User: What surface of the target does this nanobody cover? The target is a PaaI family thioesterase from an unclassified Paracoccus.

Target sequence: MLLDSACGIAVHSQLGANRGYTTLELKVSYLRGLSERSGKVRATGRTVSVGRRVAFAEATLHDGDGRLCATATSTLLVFDVENRQRAKDLPMTVRGEHGQG

Starting nanobody: QVQLQESGGGLVQAGGSLRLSCKASGIAQMKTNSTWYRQAPGKERELVALIYNSDKSLTVDSVKGRFTISRDNVQNTVYLEMNNLKPEDTAVYYCNARGDQKTHQYWGQGTQVTVSS

This is the structural model for those sequences.
């Protein structure tokens, strides 16, 4: 979904490489119907706030004429992502096979 | 054990093309969210493109229309097709894979892309 993805990408772009996110809630308000592909639709996302555990984002959808067709607000969970080391980069007594899990 | 190995980097003139590959072992790329990041000297590692385990893909605005991420499930390889390269695309490109729960991730070693004007 374009609006959900726009929100997620906006949040992802403000997170460090070791932080993850997932959408908890997405609310969409439709302002204009879309007829057949009357041009390129574009979804644009932005963050409202990015906290340690929760992020809020917004997105807009415009048609090929630049008219606003939909808006969205999103609440996202933010969490730490564990890096798993490759076995060859670790001491011999590493928790090797469990390094992936 | 999981390993990701990037290849395909190099020196290319502005306007040129490269295809980066990220071959995985010990994890099925089709069951992961796979991402390309890049890091220019003195800058933080930044997102470039991602492909979800549902085969949905996205690229960031700075490379939209020029870069395409794709996946070959038989070769267990994720690709980044880079066209119309610009000097601003010069960076080390890193492959990243996150498992089903997105709570852990793996990095490759990186491959250098240098775009001369």

Reply: It covers a helix near the start of the target chain, the turn after it, and a stretch around target Val81 to Arg84. CDR2 lies on the helix, and CDR3 runs along that later stretch. Numbering is sequential along each chain, not an antibody scheme. All structures and binding outcomes here are computed, with no experiments behind them.

User: How does the binder fare with Lys56 to Tyr in CDR2 and Arg98 to Trp in CDR3?

Reply: It is predicted to bind worse. Lys56 only grazes target Met1, but Arg98 hydrogen-bonds to the backbone of target Ala17 and Arg19. Tryptophan may be unable to replace those bonds, though the candidate has no reliable pose and neither substitution can be blamed alone.

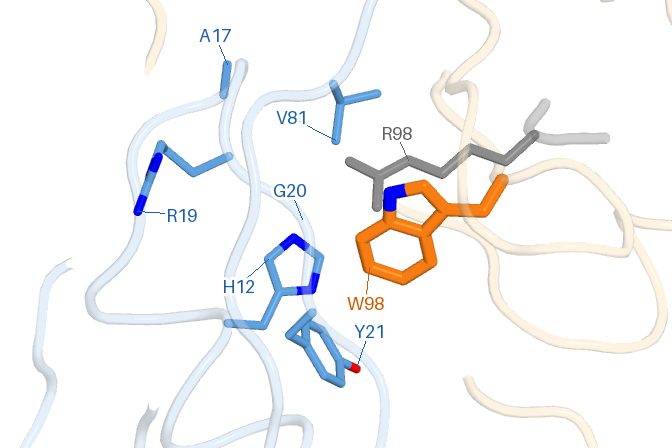
Binder Arg98 to Trp near target His12, Ala17 and Arg19, with the old side chain gray, the new one orange and target residues blue. Dashes in these pictures mark polar contacts in a single prediction; the text goes by what most predictions agree on, which may be fewer bonds.

User: What about Gln105 to Arg in CDR3?

Reply: Predicted binding is weaker. Gln105 hydrogen-bonds to target Asn18, Asn83 and the Ala17 backbone, packs against Val81 and Asn83, and pairs its backbone with Glu82 and Arg84. The candidate cannot be placed confidently; arginine is probably too long for this network and lacks the amide's acceptor oxygen.

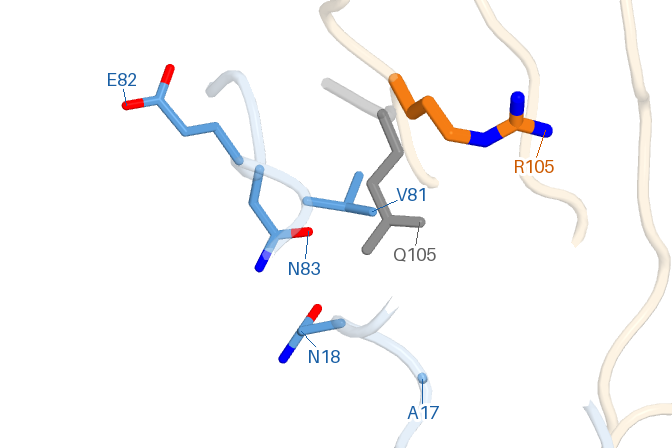
Binder Gln105 to Arg, laid onto the earlier pose, near target Ala17, Asn18 and Asn83.

User: And Leu50 to Phe with Tyr52 to Arg, both in CDR2?

Reply: The pair is predicted to be neutral and is not kept. Phe50 rests on target Ile9 as leucine does. Arg52 hydrogen-bonds to target Ser5, where tyrosine has no steady contact, yet there is no net benefit.

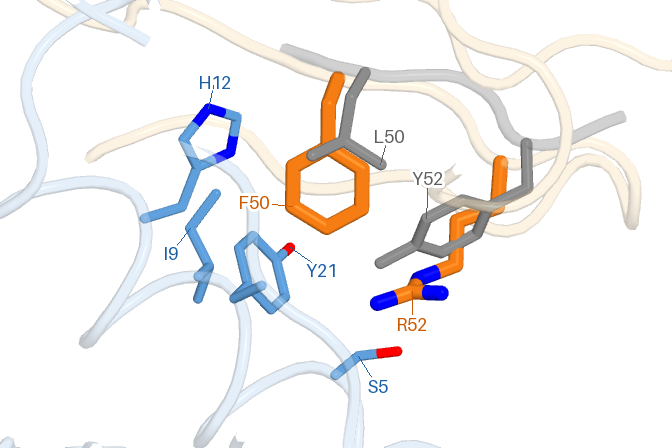
Binder Leu50 to Phe and Tyr52 to Arg near target Ser5, Ile9 and His12.

User: What does Thr103 to Leu do in CDR3?

Reply: It gives a predicted loss. Thr103 pairs backbone to backbone with target Glu82, and the candidate's pose is uncertain. Leucine has the same backbone atoms, so threonine's branched shape may help hold the loop extended.

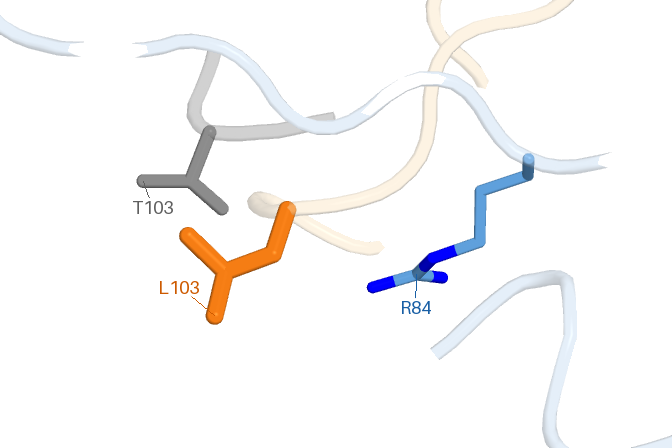
Binder Thr103 to Leu, laid onto the earlier pose, near target Arg84.

User: How about Arg98 to Leu?

Reply: This candidate is less likely to bind, by the model, and finds no dependable pose. Leucine's side chain cannot donate hydrogen bonds, so it presumably forfeits arginine's hold on the backbone of target Ala17 and Arg19.

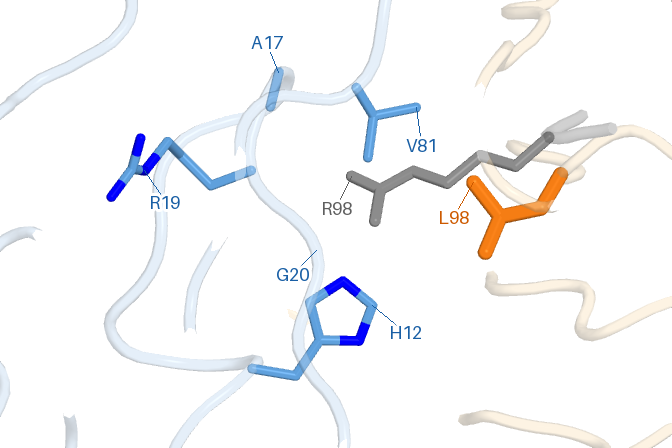
Binder Arg98 to Leu beside target Ala17, Arg19 and Val81.

User: And His104 to Gln in CDR3?

Reply: It is predicted to be deleterious. His104 lies against target Glu82 and Arg84 and hydrogen-bonds to the latter. A flexible amide may replace the flat ring poorly, though there is no trustworthy pose to show it.

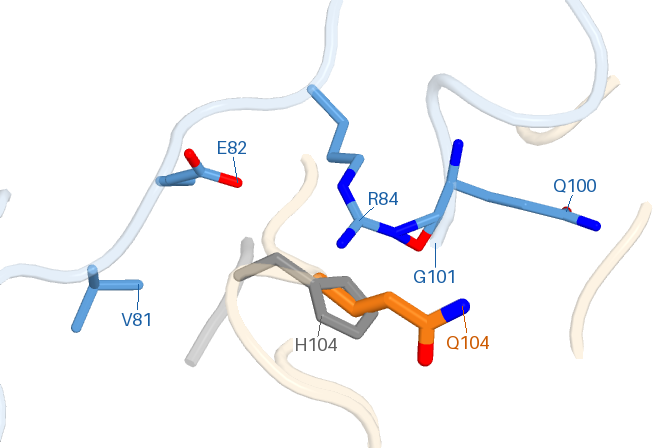
Binder His104 to Gln, laid onto the earlier pose, near target Glu82 and Arg84.

User: What happens with Tyr106 to Arg, at the end of CDR3?

Reply: Predicted binding is weaker, so the starting nanobody remains the best design so far. Tyr106 leans on target Arg84. The candidate's placement is unresolved, but a positive charge replacing an aromatic ring there could repel that arginine.

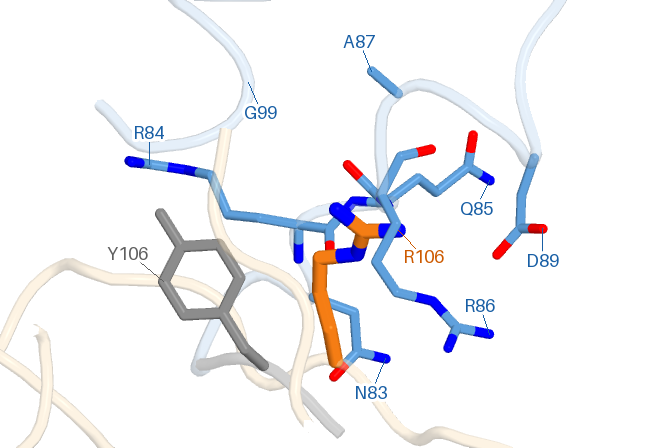
Binder Tyr106 to Arg, laid onto the earlier pose, near target Arg84 and Gln85.

User: What about Lys56 to Phe?

Reply: It is predicted to bind better and becomes the best design so far. Where lysine only brushes target Met1, phenylalanine packs against Ser5, Ala6, Ile9 and Ala43, a largely nonpolar patch that plausibly suits a ring better than a charge. Binder Leu50 also gains contact with target His12, and binder Tyr52 a hydrogen bond to target Tyr21. The earlier tyrosine at 56 comes with a second substitution, so its own effect is unknown.

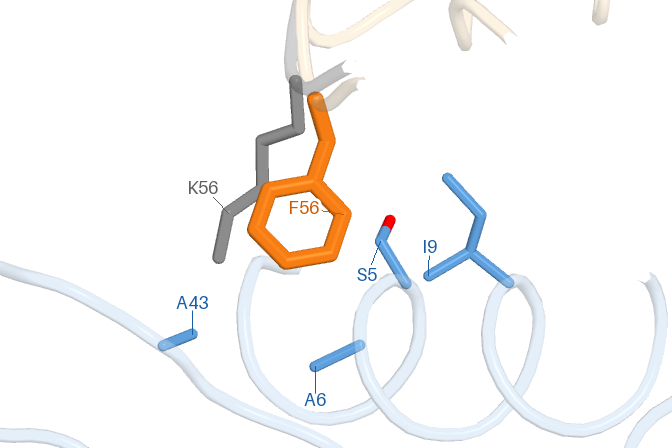
Binder Lys56 to Phe, with the old binder laid onto the new pose, near target Ser5, Ala6, Ile9 and Ala43.

User: With Phe56 in place, how does Arg98 to Gln fare?

Reply: It is a predicted loss. Glutamine only skims target His12, Arg19 and Val81, without arginine's bonds to the backbone, and binder Leu47 loses contact with target Ser13. Although polar, glutamine seems too short for the job.

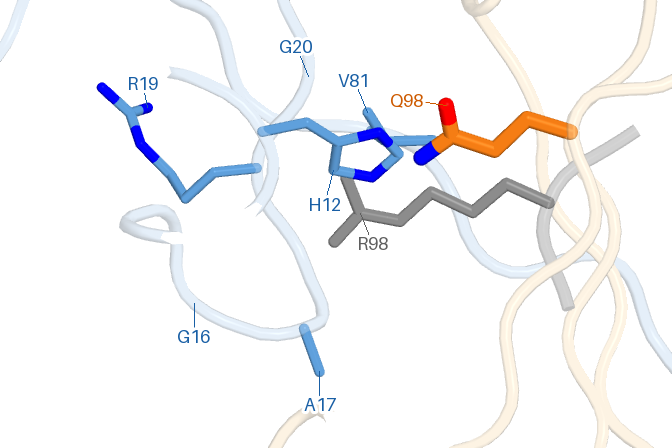
Binder Arg98 to Gln near target His12, Ala17, Arg19 and Val81.

User: And Leu58 to Tyr in CDR2?

Reply: Predicted binding is about the same, and leucine stays. Either side chain covers target Ile9 and Ser13, so the larger ring appears to add nothing useful.

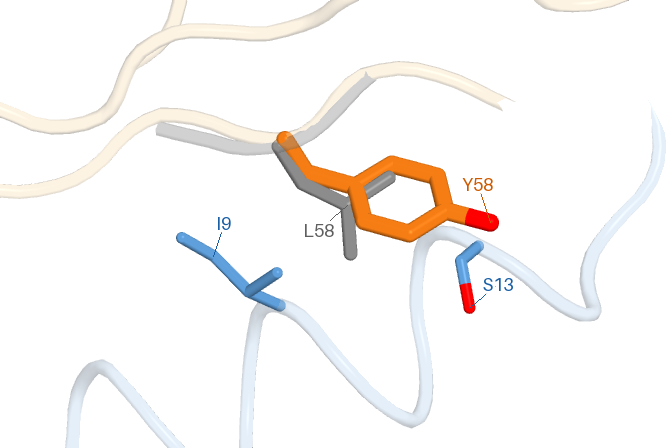
Binder Leu58 to Tyr, with the old binder laid onto the new pose, near target Ile9 and Ser13.

User: What about its neighbour, Ser57 to Val?

Reply: That is predicted to be neutral and is not carried forward. Both residues only just reach target Ile9, suggesting a peripheral position. Binder Leu47 slips off target Ser13 at no evident cost.

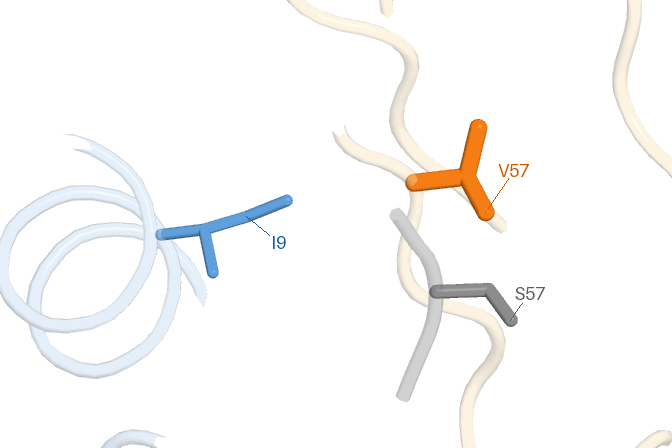
Binder Ser57 to Val beside target Ile9.

User: How does Gln105 to Thr do?

Reply: It is predicted to bind far worse, with no convincing pose. Threonine is probably too short to reproduce glutamine's bonds to target Ala17, Asn18 and Asn83. Taken with the arginine candidate, this suggests that the site needs both glutamine's length and its amide.

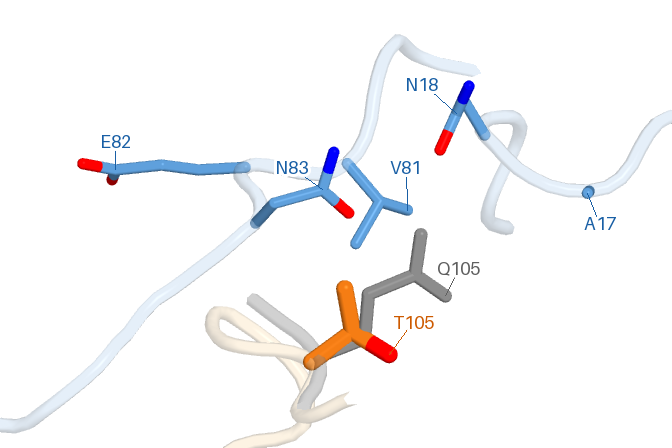
Binder Gln105 to Thr, laid onto the earlier pose, near target Ala17, Asn18 and Asn83.

User: What about Ser54 to Asp in CDR2 with Asp100 to Gln in CDR3?

Reply: Together they give a predicted gain, and both join Phe56 in the best design so far. Ser54 hardly reaches target Ser5, whereas Asp54 hydrogen-bonds to it, a carboxylate being a good acceptor. Binder position 100 has no steady contact before or after. The new bond is a plausible cause, but the two substitutions are not separated.

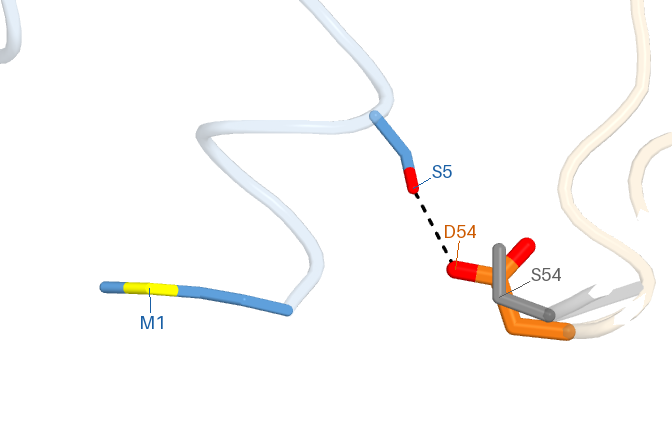
Binder Ser54 to Asp, with the old binder laid onto the new pose, near target Met1 and Ser5.

User: And Thr103 to Ser on that design?

Reply: The candidate is less likely to bind, by the model. Serine keeps the backbone pairing with target Glu82, while binder Asp54 loses its bond to target Ser5. Removing threonine's methyl may loosen the loop, but the local contacts do not explain the result.

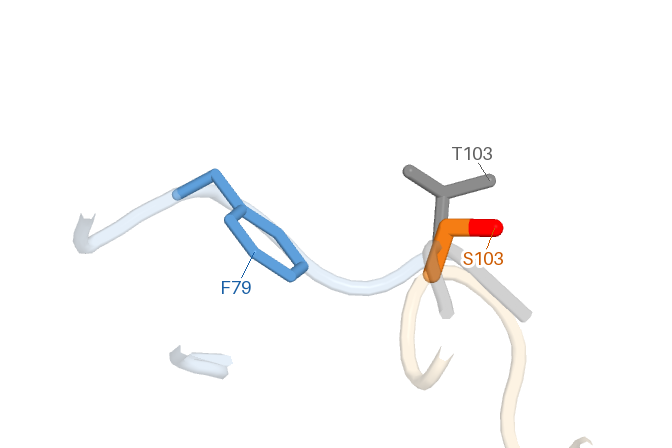
Binder Thr103 to Ser beside target Phe79.

User: What does Tyr52 to Asn do?

Reply: Predicted binding is stronger, making this the best design so far. Before the substitution, Tyr52 lies against target Gly8, Ile9, His12 and Tyr21 and hydrogen-bonds to the last two. Asn52 bonds to target Ser5 instead, while binder Asn33 in CDR1 takes over the bonds to His12 and Tyr21 and packs against His12. The smaller residue may make room for Asn33, apparently outweighing binder His104's lost contacts with target Glu82.

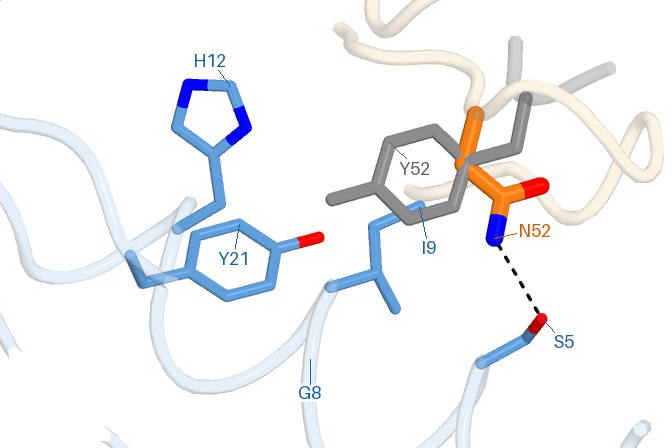
Binder Tyr52 to Asn near target Ser5, Ile9, His12 and Tyr21.

User: From there, what about Arg98 to Gln with Thr103 to Ser?

Reply: That is a large predicted loss. Arg98 here hydrogen-bonds to target His12 and the Ala17 and Arg19 backbone, and touches Val81; Gln98 holds none of these. Ser103 retains threonine's contacts with target Phe79 and Glu82. Binder Asn33 lets go of target His12, and a new bond from binder Asp54 to the target Met1 backbone evidently does not compensate.

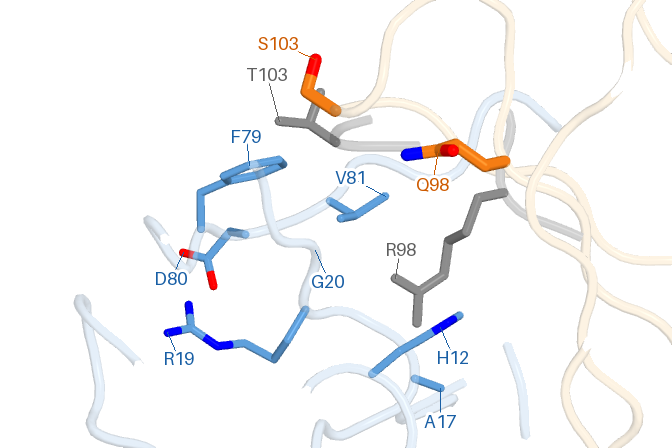
Binder Arg98 to Gln and Thr103 to Ser near target His12, Ala17, Arg19 and Phe79.

User: And Arg98 to Gln alone on the same design?

Reply: It is predicted to bind worse, though less severely than the pair. Gln98 again makes no lasting contact, and binder Asn33 again loses target His12. The comparison suggests that Ser103 adds its own cost despite keeping its contacts.

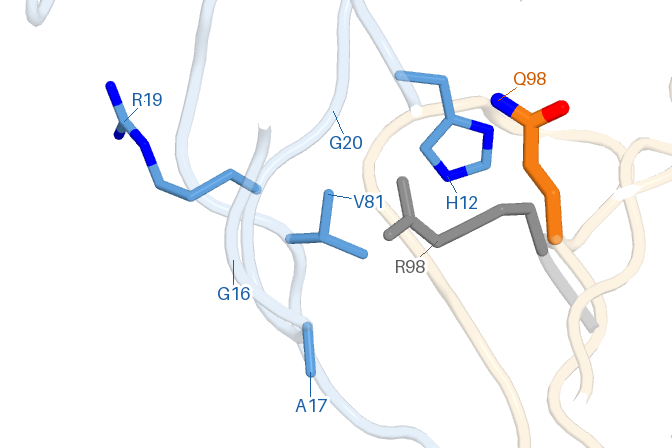
Binder Arg98 to Gln beside target His12, Gly16, Ala17 and Arg19.

User: What about Arg98 to Gln with His104 to Arg?

Reply: Predicted binding is far weaker. Gln98 is again disengaged. Arg104 rests on target Arg84 as histidine does, but brings two positive charges together, which probably deepens the loss. Binder Asn33 and Asn52 lose their bonds to target His12 and Ser5 respectively, and binder Tyr106 leaves target Gln85, although binder Asp54 gains packing against Ser5.

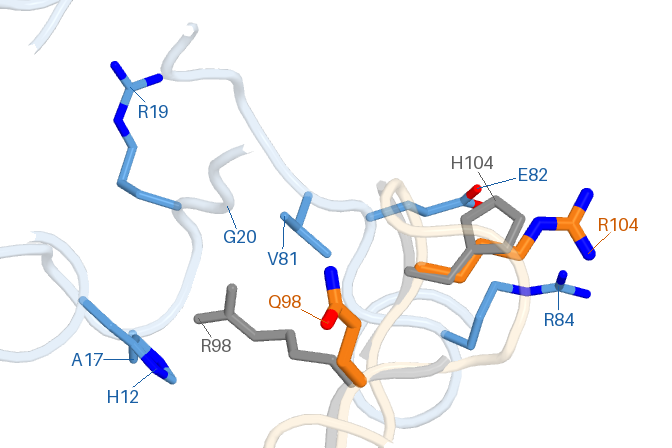
Binder Arg98 to Gln and His104 to Arg near target His12, Arg19, Glu82 and Arg84.

User: And Asn53 to Tyr in CDR2 with Thr103 to Ser?

Reply: This candidate is much less likely to bind, by the model. Asn53 has no stable contact, and Tyr53 merely grazes target Asp4. Ser103 keeps its bond to target Glu82 but loses Phe79. Binder Asn33 and Arg98 lose target His12 and Val81 respectively, while binder His104 regains contact with Glu82. Serine likely contributes, given its earlier results, but tyrosine's share is unknown.

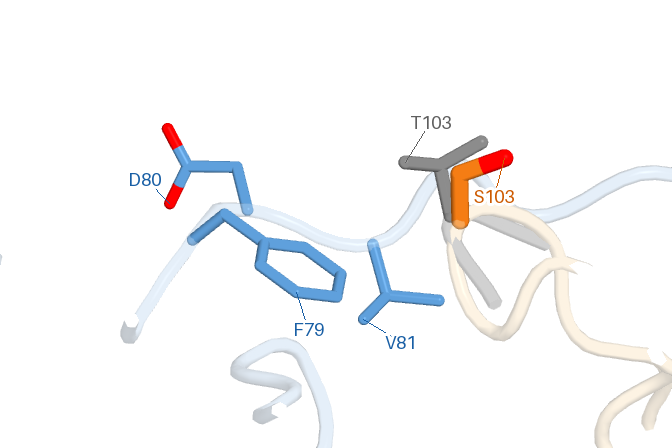
Binder Thr103 to Ser near target Phe79, Asp80 and Val81.

User: Which design is best overall?

Reply: The one carrying Tyr52 to Asn, Ser54 to Asp, Lys56 to Phe and Asp100 to Gln. It is predicted to bind far better than the start, with a confidently modelled interface.

Final sequence: QVQLQESGGGLVQAGGSLRLSCKASGIAQMKTNSTWYRQAPGKERELVALINNDDFSLTVDSVKGRFTISRDNVQNTVYLEMNNLKPEDTAVYYCNARGQQKTHQYWGQGTQVTVSS

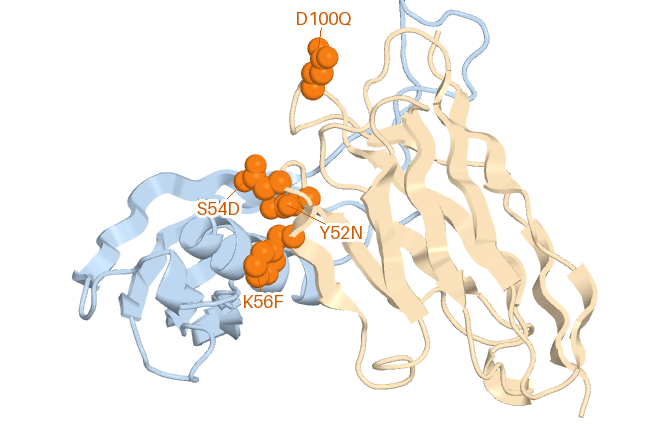
The whole final complex, with the target pale blue, the binder pale orange and side chains that differ from the start as orange spheres.

User: What does this target want from a binder?

Reply: The predictions favor a CDR3 that pairs its backbone with target Glu82 and Arg84 and carries two polar anchors. Binder Arg98 supplies a long hydrogen-bond donor for target His12 and the Ala17 and Arg19 backbone, and binder Gln105 supplies an amide for target Asn18 and Asn83. Around them, the model prefers threonine at binder position 103, beside target Phe79, and rings at 104 and 106, against target Arg84.

Along the helix, the predictions favor nonpolar packing from binder Phe56, with leucine sufficient at 50 and 58. They also favor small polar residues facing target Ser5: binder Asn52, which appears to let Asn33 reach target His12 and Tyr21, and Asp54, whose predicted benefit is seen only together with Gln100.

They argue against shortening binder Arg98, replacing Gln105 or Thr103, and placing positive charge beside target Arg84.